# Designing a nanobody against a YozE SAM-like domain

The target is the YozE SAM-like domain-containing protein from Hyphomicrobiales, and this is its sequence: MASSDSDPNSQSVIEEVARAAFDRCHPGDSFDDMKQRASFSKEDRYLLADWLAFAEAELQSRGADAR

The starting design is a nanobody, numbered straight along the chain: QVQLQESGGGLVQAGGSLRLSCAASGSTSGIVYVGWYRQAPGKEREQVAGILSSDKIDYADSVKGRFTISRDNDTVYLQMNSLKPEDTAVYYCAALLRISDDGLDFELYWGQGTQVTVSS

Every structure and every outcome below is computed, not measured, so read each statement about binding as a prediction.

## 1. Tyr33Trp

Tyr33 sits in CDR1 of the binder, against Cys25 and Trp51 of the target. Does a larger aromatic ring do more there? The calculation sees no real difference, and the starting design remains the best design so far. Trp33 packs against the same two residues as Tyr33 did. Both side chains are broad and aromatic, which probably lets one stand in for the other.

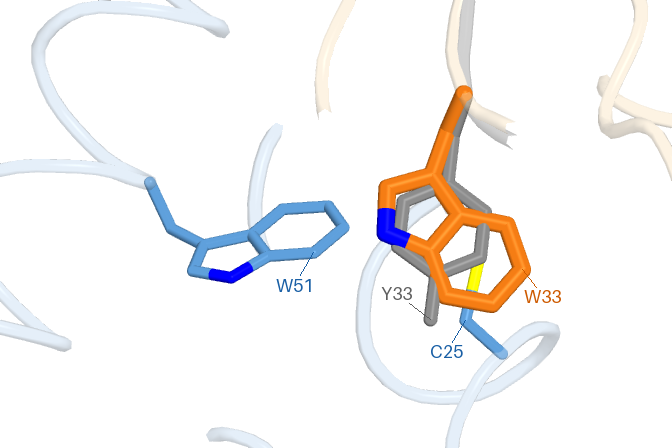
Close-up of Tyr33Trp with the target's Cys25 and Trp51 in blue, the old side chain in gray and the new one in orange. Throughout, dashed lines are the polar contacts of just the one model drawn; some don't hold up in repeat predictions, and the text doesn't count them.

## 2. Val32Ala

Next door in CDR1, the binder's Val32 rests on the target's Phe54. What happens if it is trimmed to alanine? The candidate is predicted to bind about as well as before, so the best design so far keeps Val32. Ala32 still touches Phe54. The likely reason is that even a small nonpolar side chain suits the edge of this aromatic residue.

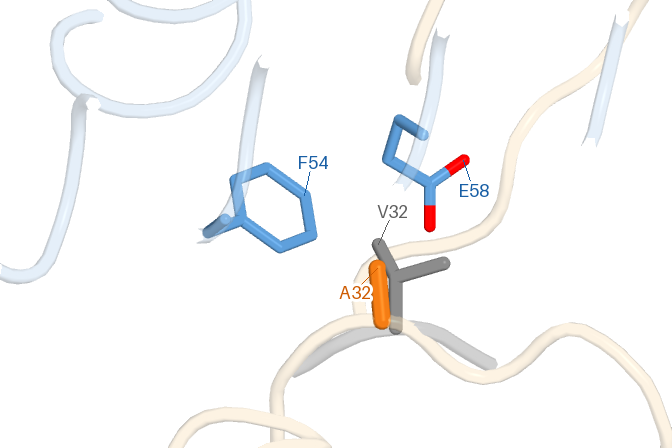
Close-up of Val32Ala, with the target's Phe54 and Glu58 drawn.

## 3. Leu52Val

Leu52, in CDR2, lies against two aromatic residues of the target, Trp51 and Phe54. Can the slightly shorter valine replace it? This swap is disfavored by the calculation, and Leu52 stays. Val52 still reaches both aromatics, and the binder's Val32 even picks up a contact with Glu58, while Leu96 in CDR3 loses its contact with Arg24. The list of contacts hardly accounts for the drop, but valine is smaller than leucine and may simply cover less of the nonpolar surface.

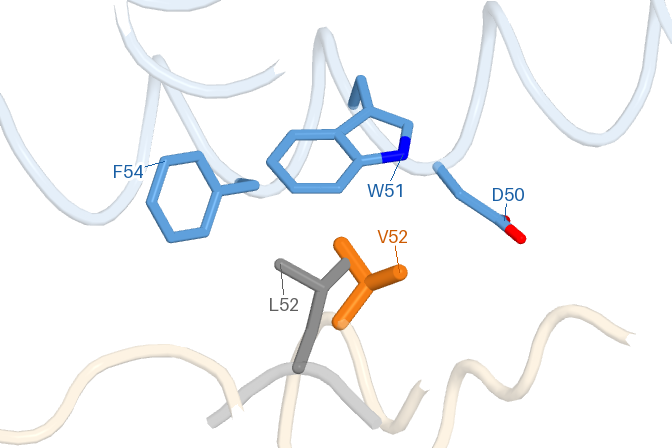
Close-up of Leu52Val, with the target's Asp50, Trp51 and Phe54 drawn.

## 4. Arg98Asn + Asp102Val + Gly103Glu + Leu108Trp

This candidate changes four CDR3 residues at once. In the best design so far, Arg98 forms a salt bridge with the target's Glu58 and packs against Arg62, although the two arginines also place like charges close together. Asp102, Gly103 and Leu108 make only glancing contact, with Arg62, with Val17 and Arg62, and with Arg24 respectively. Can the loop take all four swaps? It is expected to fare far worse, and none of them is kept. The model does not settle on a dependable placement for this binder, so there are no new contacts to compare. Asn98 has no charge with which to pair with Glu58, which may contribute, but the four effects cannot be separated.

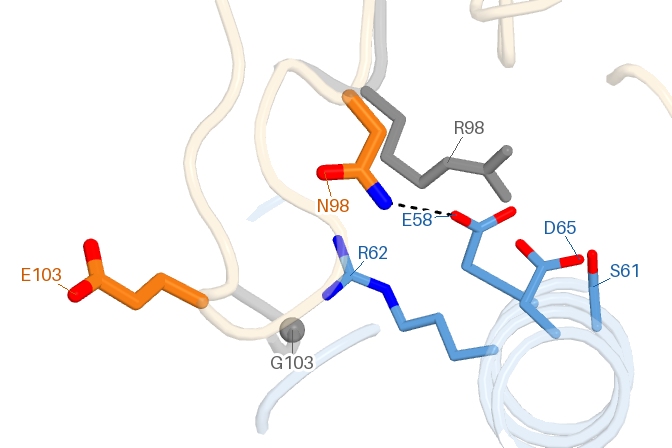
Close-up of Arg98Asn and Gly103Glu, with the target's Glu58, Ser61, Arg62 and Asp65 drawn.

## 5. Asp58Met + Leu96Asp + Arg98His + Leu104Met

Here one CDR2 residue and three CDR3 residues change together. Asp58 hydrogen-bonds to the target's His26 and Trp51 and packs on Leu47. Leu96 packs on Ala21, Arg24 and Cys25, Arg98 pairs with Glu58, and Leu104 lies on Glu16 and Val17. Does this new mixture of polar and nonpolar groups serve better? The candidate is predicted to bind more weakly, and the best design so far is unchanged.

There are gains. Asp96 forms a salt bridge with Arg24, His98 hydrogen-bonds to Glu58 and Arg62, and Met104 reaches Glu58, Leu59 and Arg62 while keeping Val17. But Met58 loses both hydrogen bonds, and the binder's Phe106 gives up Val17, Ala20 and Ala21 for Arg24 and Glu58. Moving that aromatic ring off a nonpolar patch is a plausible cost, though no single swap can be blamed.

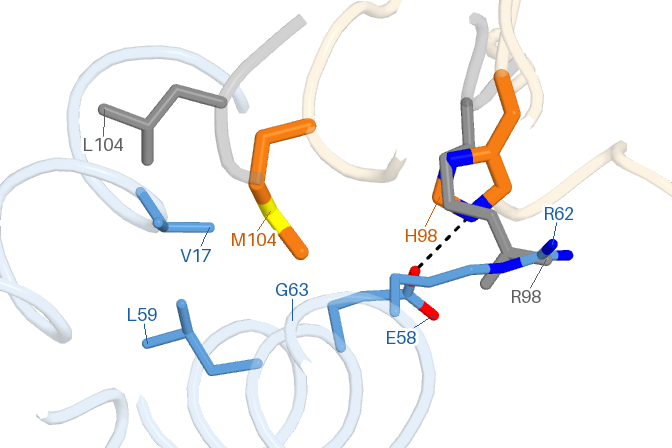
Close-up of Leu104Met and Arg98His, the old binder laid onto the new pose, with the target's Val17, Glu58, Leu59, Arg62 and Gly63 drawn.

## 6. Lys56His + Leu96Ile + Arg98Tyr + Asp102Glu

Lys56 in CDR2 packs on the target's Asp50. The other three swaps fall in CDR3, at Leu96 on Ala21, Arg24 and Cys25, at Arg98 by Glu58 and Arg62, and at Asp102 on the fringe of Arg62. Do these four work as a set? The calculation disfavors them heavily, and nothing carries forward. Again the model finds no trustworthy placement, so the contacts cannot say why. Tyr98 lacks the positive charge that Arg98 offers Glu58, which is one possible factor among four.

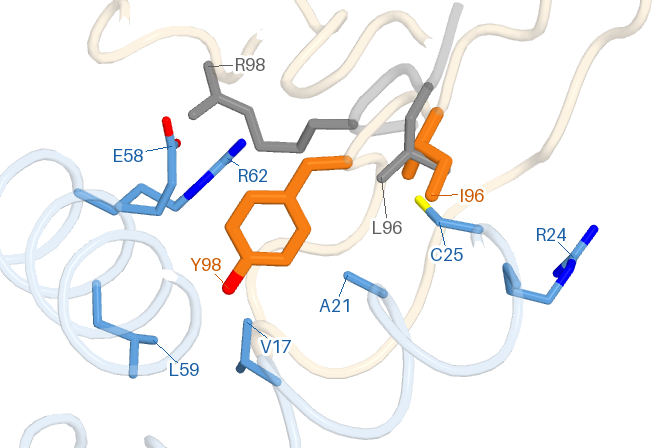
Close-up of Arg98Tyr and Leu96Ile, with the target's Val17, Ala21, Arg24, Cys25, Glu58, Leu59 and Arg62 drawn.

## 7. Asp102Glu

Taken alone, does a longer acid at position 102 make better use of the target's Arg62? It is predicted to make no real difference, and Asp102 stays. Both side chains only graze Arg62. The swap preserves the negative charge, which fits with so little changing.

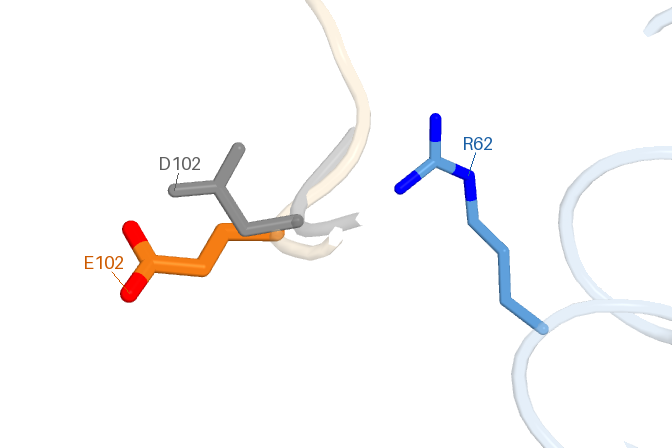
Close-up of Asp102Glu, with the target's Arg62 drawn.

## 8. Gly103Pro

Gly103 in CDR3 has no side chain and makes only slight contact with the target's Val17 and Arg62. Would proline find more to hold? Yes, this candidate is predicted to bind more tightly, and it becomes the best design so far. Pro103 now packs against Leu59 and Arg62. The swap was made alone, so the gain belongs to it, probably because proline supplies nonpolar surface where glycine had none.

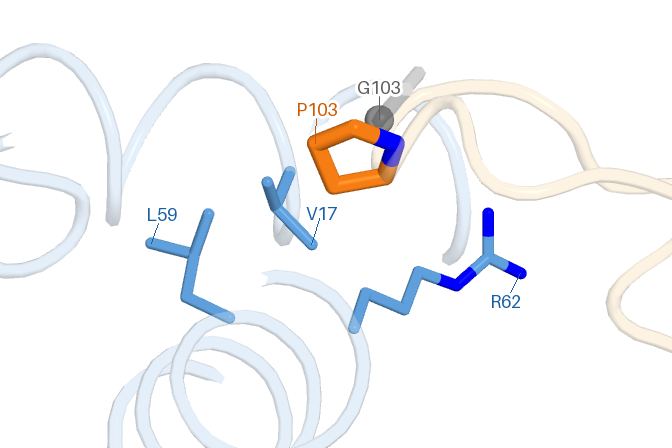
Close-up of Gly103Pro, with the target's Val17, Leu59 and Arg62 drawn.

## 9. Gly30Asn + Ser53Asn + Ser54Thr + Asp102Asn

With Pro103 in place, four more positions change. Gly30 in CDR1 and Ser54 in CDR2 have no lasting contact with the target, Ser53 in CDR2 brushes Phe54, and Asp102 in CDR3 makes a backbone hydrogen bond to Arg62. Do the four together improve matters? They are favored by the calculation, and all are carried forward in a new best design so far.

Asn53 packs on Phe54 and hydrogen-bonds to Glu58, and Thr54 also packs on Phe54. Asn30 still finds no partner, and Asn102 drops the backbone bond and only skims Arg62. The larger CDR2 side chains may well help by covering more of Phe54, but the swaps came as a group and the credit cannot be divided.

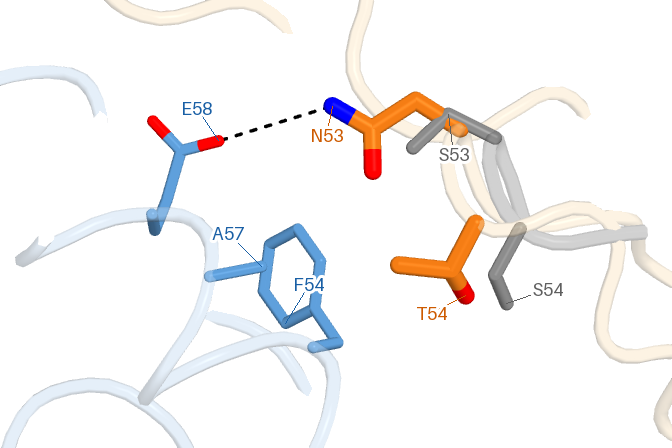
Close-up of Ser53Asn and Ser54Thr, with the target's Phe54, Ala57 and Glu58 drawn.

## 10. Ser100Glu

Ser100 in CDR3 contacts the target's Arg62 through a backbone hydrogen bond. Does adding an acidic side chain near that arginine help? The prediction is level, so Ser100 remains. Glu100 keeps the backbone bond, but no salt bridge appears. The binder's Ile99 gains a backbone hydrogen bond to Arg62, while Asn53 loses its bond to Glu58 and Leu104 its contact with Ala20. Because the original bond comes from the backbone, it does not depend directly on which side chain is present.

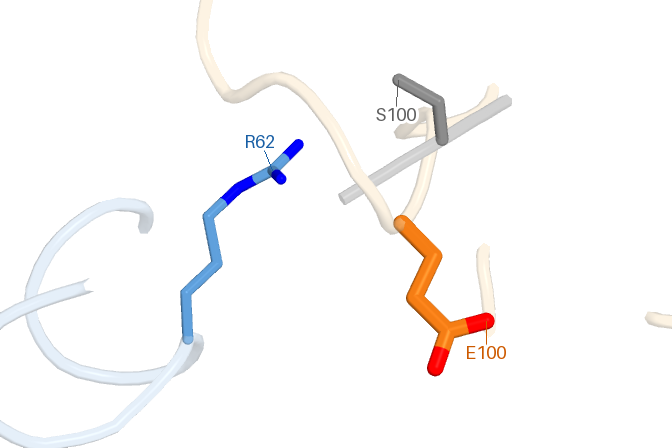
Close-up of Ser100Glu, with the target's Arg62 drawn.

## 11. Asp58Tyr

Asp58 in CDR2 hydrogen-bonds to His26 and Trp51 of the target and packs on Leu47. How much is lost if tyrosine takes its place? Nothing that the calculation can detect, and the best design so far keeps Asp58. Tyr58 makes neither hydrogen bond and only skims Leu47. Elsewhere, the binder's Gln47 trades packing on His26 for a hydrogen bond to it, and Leu108 settles on Cys25. Those small gains may offset the losses.

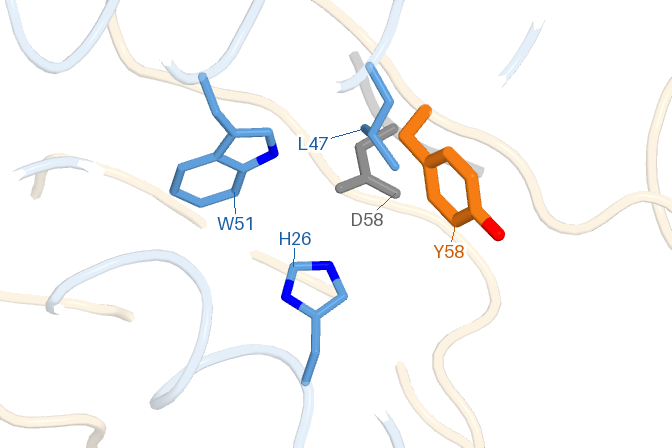
Close-up of Asp58Tyr, with the target's His26, Leu47 and Trp51 drawn.

## 12. Val32Gly + Pro103Trp + Leu104Trp + Leu108Ser

This candidate shrinks Val32, which packs on Phe54, and Leu108, which just meets Arg24. It also enlarges two CDR3 neighbors, Pro103 on Leu59 and Arg62, and Leu104 on Glu16, Val17 and Ala20. Is that a good exchange? It is expected to hurt, and the best design so far stands.

Trp103 reaches widely, packing on Pro8, Val13, Val17 and Leu59 and adding a backbone hydrogen bond to Arg62. Arg98 also gains a hydrogen bond to Ser61. Against that, Trp104 barely meets Ala20 and Arg62, Gly32 has only light contact with Phe54 and Glu58, and Gln47 comes away from His26. Tryptophan may be too bulky to settle where Leu104 did, but the swaps are not separated.

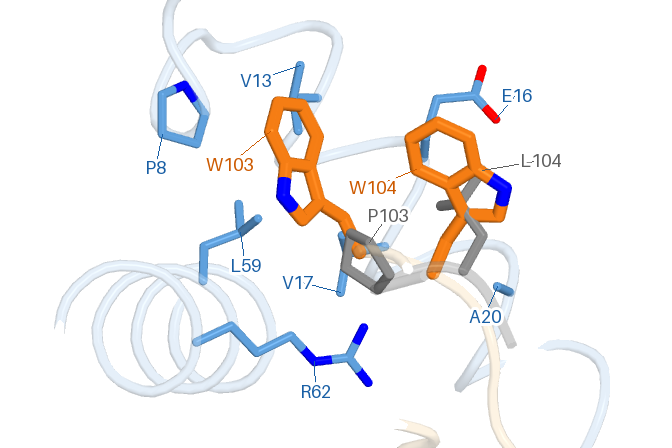
Close-up of Pro103Trp and Leu104Trp, with the target's Pro8, Val13, Glu16, Val17, Ala20, Leu59 and Arg62 drawn.

## 13. Tyr33Met

Does position 33, against Cys25 and Trp51, need an aromatic ring at all? Apparently not, since methionine is predicted to do about as well, though Tyr33 is retained. Met33 keeps Cys25 and loses Trp51. Gln47 exchanges packing on His26 for a hydrogen bond, while Asn53 and Asp58 lose their hydrogen bonds to Glu58 and His26. Methionine is still large and largely nonpolar, which suits Cys25, but the contacts do not explain why the other losses cost so little.

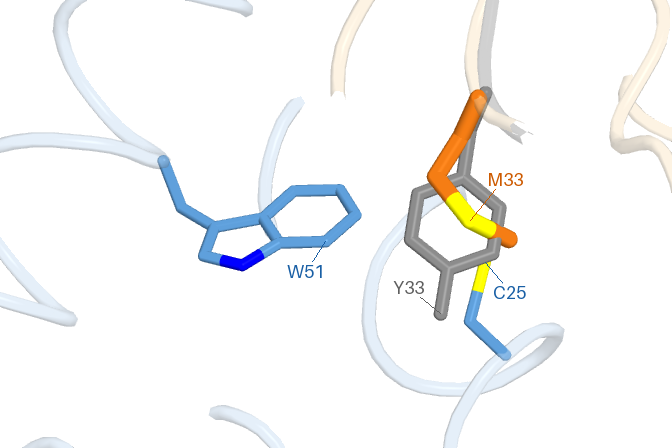
Close-up of Tyr33Met, with the target's Cys25 and Trp51 drawn.

## 14. Leu104Pro

Leu104 in CDR3 packs on Glu16, Val17 and Ala20. Can proline, beside the existing Pro103, fill that role? The candidate comes out roughly even, and Leu104 stays. Pro104 holds Val17 and gains Leu59, but Pro103 loses both Leu59 and Arg62. In partial return, Arg98 hydrogen-bonds to the backbone of Glu58, Asp105 forms a salt bridge with Arg24, and Gln47 swaps packing on His26 for a hydrogen bond. The new polar contacts perhaps balance the lost packing.

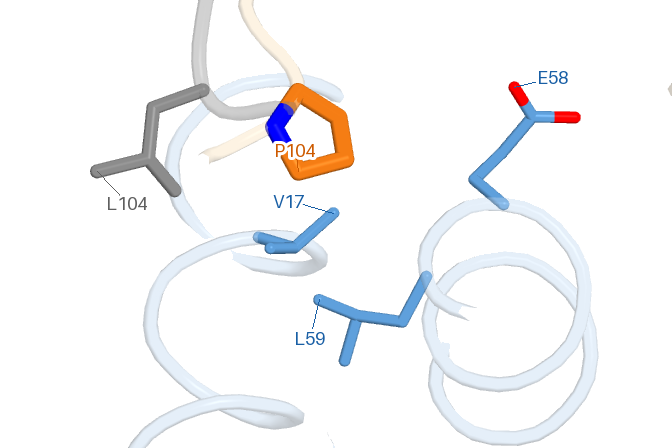
Close-up of Leu104Pro, the old binder laid onto the new pose, with the target's Val17, Glu58 and Leu59 drawn.

## 15. Tyr33Phe + Arg98Tyr + Ser100Trp + Leu108Phe

Four swaps make this candidate more aromatic, one in CDR1 at Tyr33 and three in CDR3, where Arg98 pairs with Glu58, Ser100 bonds to Arg62 through its backbone, and Leu108 lies at the margin near Arg24. Do the extra rings pay off? The candidate is predicted to bind more weakly and is set aside.

Phe33 keeps Cys25 and Trp51, Phe108 now packs on Arg24 and Cys25, and Gln47 gains a hydrogen bond to His26. But Tyr98 keeps only its packing on Arg62, Trp100 loses the backbone bond, Leu104 leaves Ala20, and Phe106 leaves Phe54. Uncharged Tyr98 cannot form the salt bridge with Glu58, which may be part of the cost.

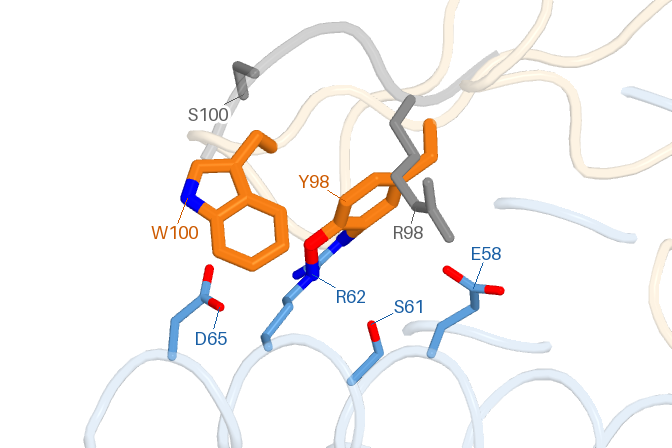
Close-up of Arg98Tyr and Ser100Trp, with the target's Glu58, Ser61, Arg62 and Asp65 drawn.

## 16. Leu52Gly

How much does the side chain of Leu52 matter to its place against Trp51 and Phe54? Enough that removing it is disfavored by the calculation, and Leu52 stays. Gly52 has no lasting contact with the target. Gln47 also loses His26, and Asn53 its hydrogen bond to Glu58. The simplest reading is that glycine leaves nonpolar surface on the two aromatics uncovered.

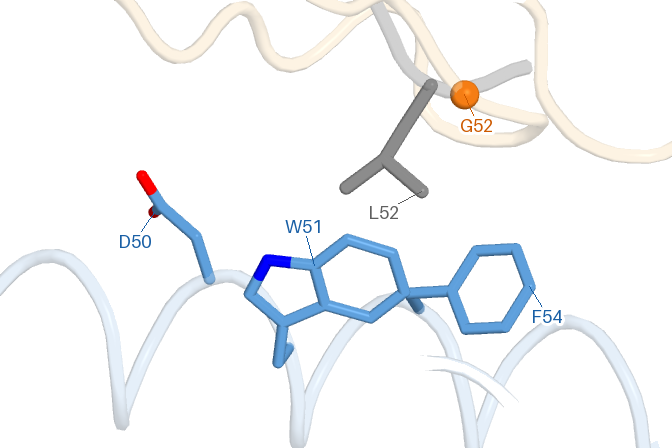
Close-up of Leu52Gly, with the target's Asp50, Trp51 and Phe54 drawn.

## 17. Leu52Glu + Asn53Val + Arg98Leu + Phe106Tyr

The last candidate alters two CDR2 residues, Leu52 on Trp51 and Phe54 and Asn53 on Phe54 and Glu58, and two in CDR3, Arg98 beside Glu58 and Arg62 and Phe106 on Val17, Ala20, Ala21 and Phe54. Can this patch trade its polar and nonpolar groups around? The prediction is far worse, and all four are dropped.

Tyr106 keeps every contact of Phe106, including the backbone hydrogen bond to Arg24, and adds a hydrogen bond to Glu58. The others lose ground: Glu52 gives up Trp51, Val53 has no lasting contact, Leu98 packs on Arg62 without the salt bridge, and Pro103 leaves Arg62. A charged group at 52 and an uncharged one at 98 both look poorly matched to their surroundings, though their shares cannot be told apart.

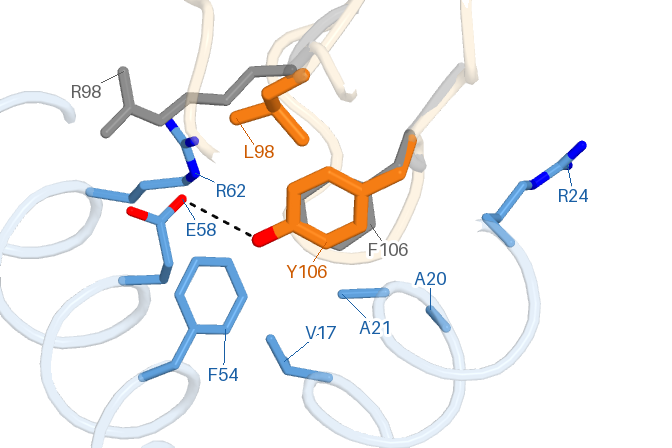
Close-up of Phe106Tyr and Arg98Leu, with the target's Val17, Ala20, Ala21, Arg24, Phe54, Glu58 and Arg62 drawn.

## The overall best

The overall best is the candidate from trial 9, which carries Gly30Asn, Ser53Asn, Ser54Thr, Asp102Asn and the earlier Gly103Pro: QVQLQESGGGLVQAGGSLRLSCAASGSTSNIVYVGWYRQAPGKEREQVAGILNTDKIDYADSVKGRFTISRDNDTVYLQMNSLKPEDTAVYYCAALLRISDNPLDFELYWGQGTQVTVSS

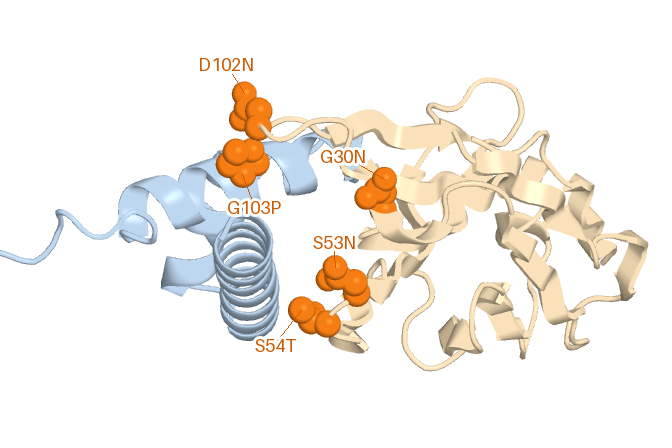
The whole final complex, target in pale blue and binder in pale orange, with the side chains that differ from the start shown as orange spheres.

## What this target wants from a binder

The predictions favor a nonpolar side chain at position 52, against Trp51 and Phe54, and leucine is the best one tried. Valine and glycine each fall short on their own, and glutamate appears only in a group that does far worse.

Position 103 favors proline over glycine, next to Leu59 and Arg62. Tryptophan and glutamate there appear only in losing groups, so neither is judged alone. Asparagine at 53 and threonine at 54 add contact with Phe54 and belong to a favored group, but their separate value is unknown. The bond from Asn53 to Glu58 can vanish without a predicted penalty.

Arginine at 98 is worth keeping, since it offers a positive charge to Glu58. Every group that replaced it did worse, although it was never replaced alone. Phe106 covers Val17, Ala20, Ala21 and Phe54, and it too was changed only within a group.

Other positions look forgiving. Position 33 accepts tyrosine, tryptophan or methionine, 32 accepts valine or alanine, and 104 accepts leucine or proline. Aspartate and tyrosine are predicted to be equivalent at 58, as are serine and glutamate at 100.

What to avoid, then, is thinning out the nonpolar cover over Trp51 and Phe54, and, more tentatively, giving up the positive charge beside Glu58 or crowding several new side chains into CDR3 at once.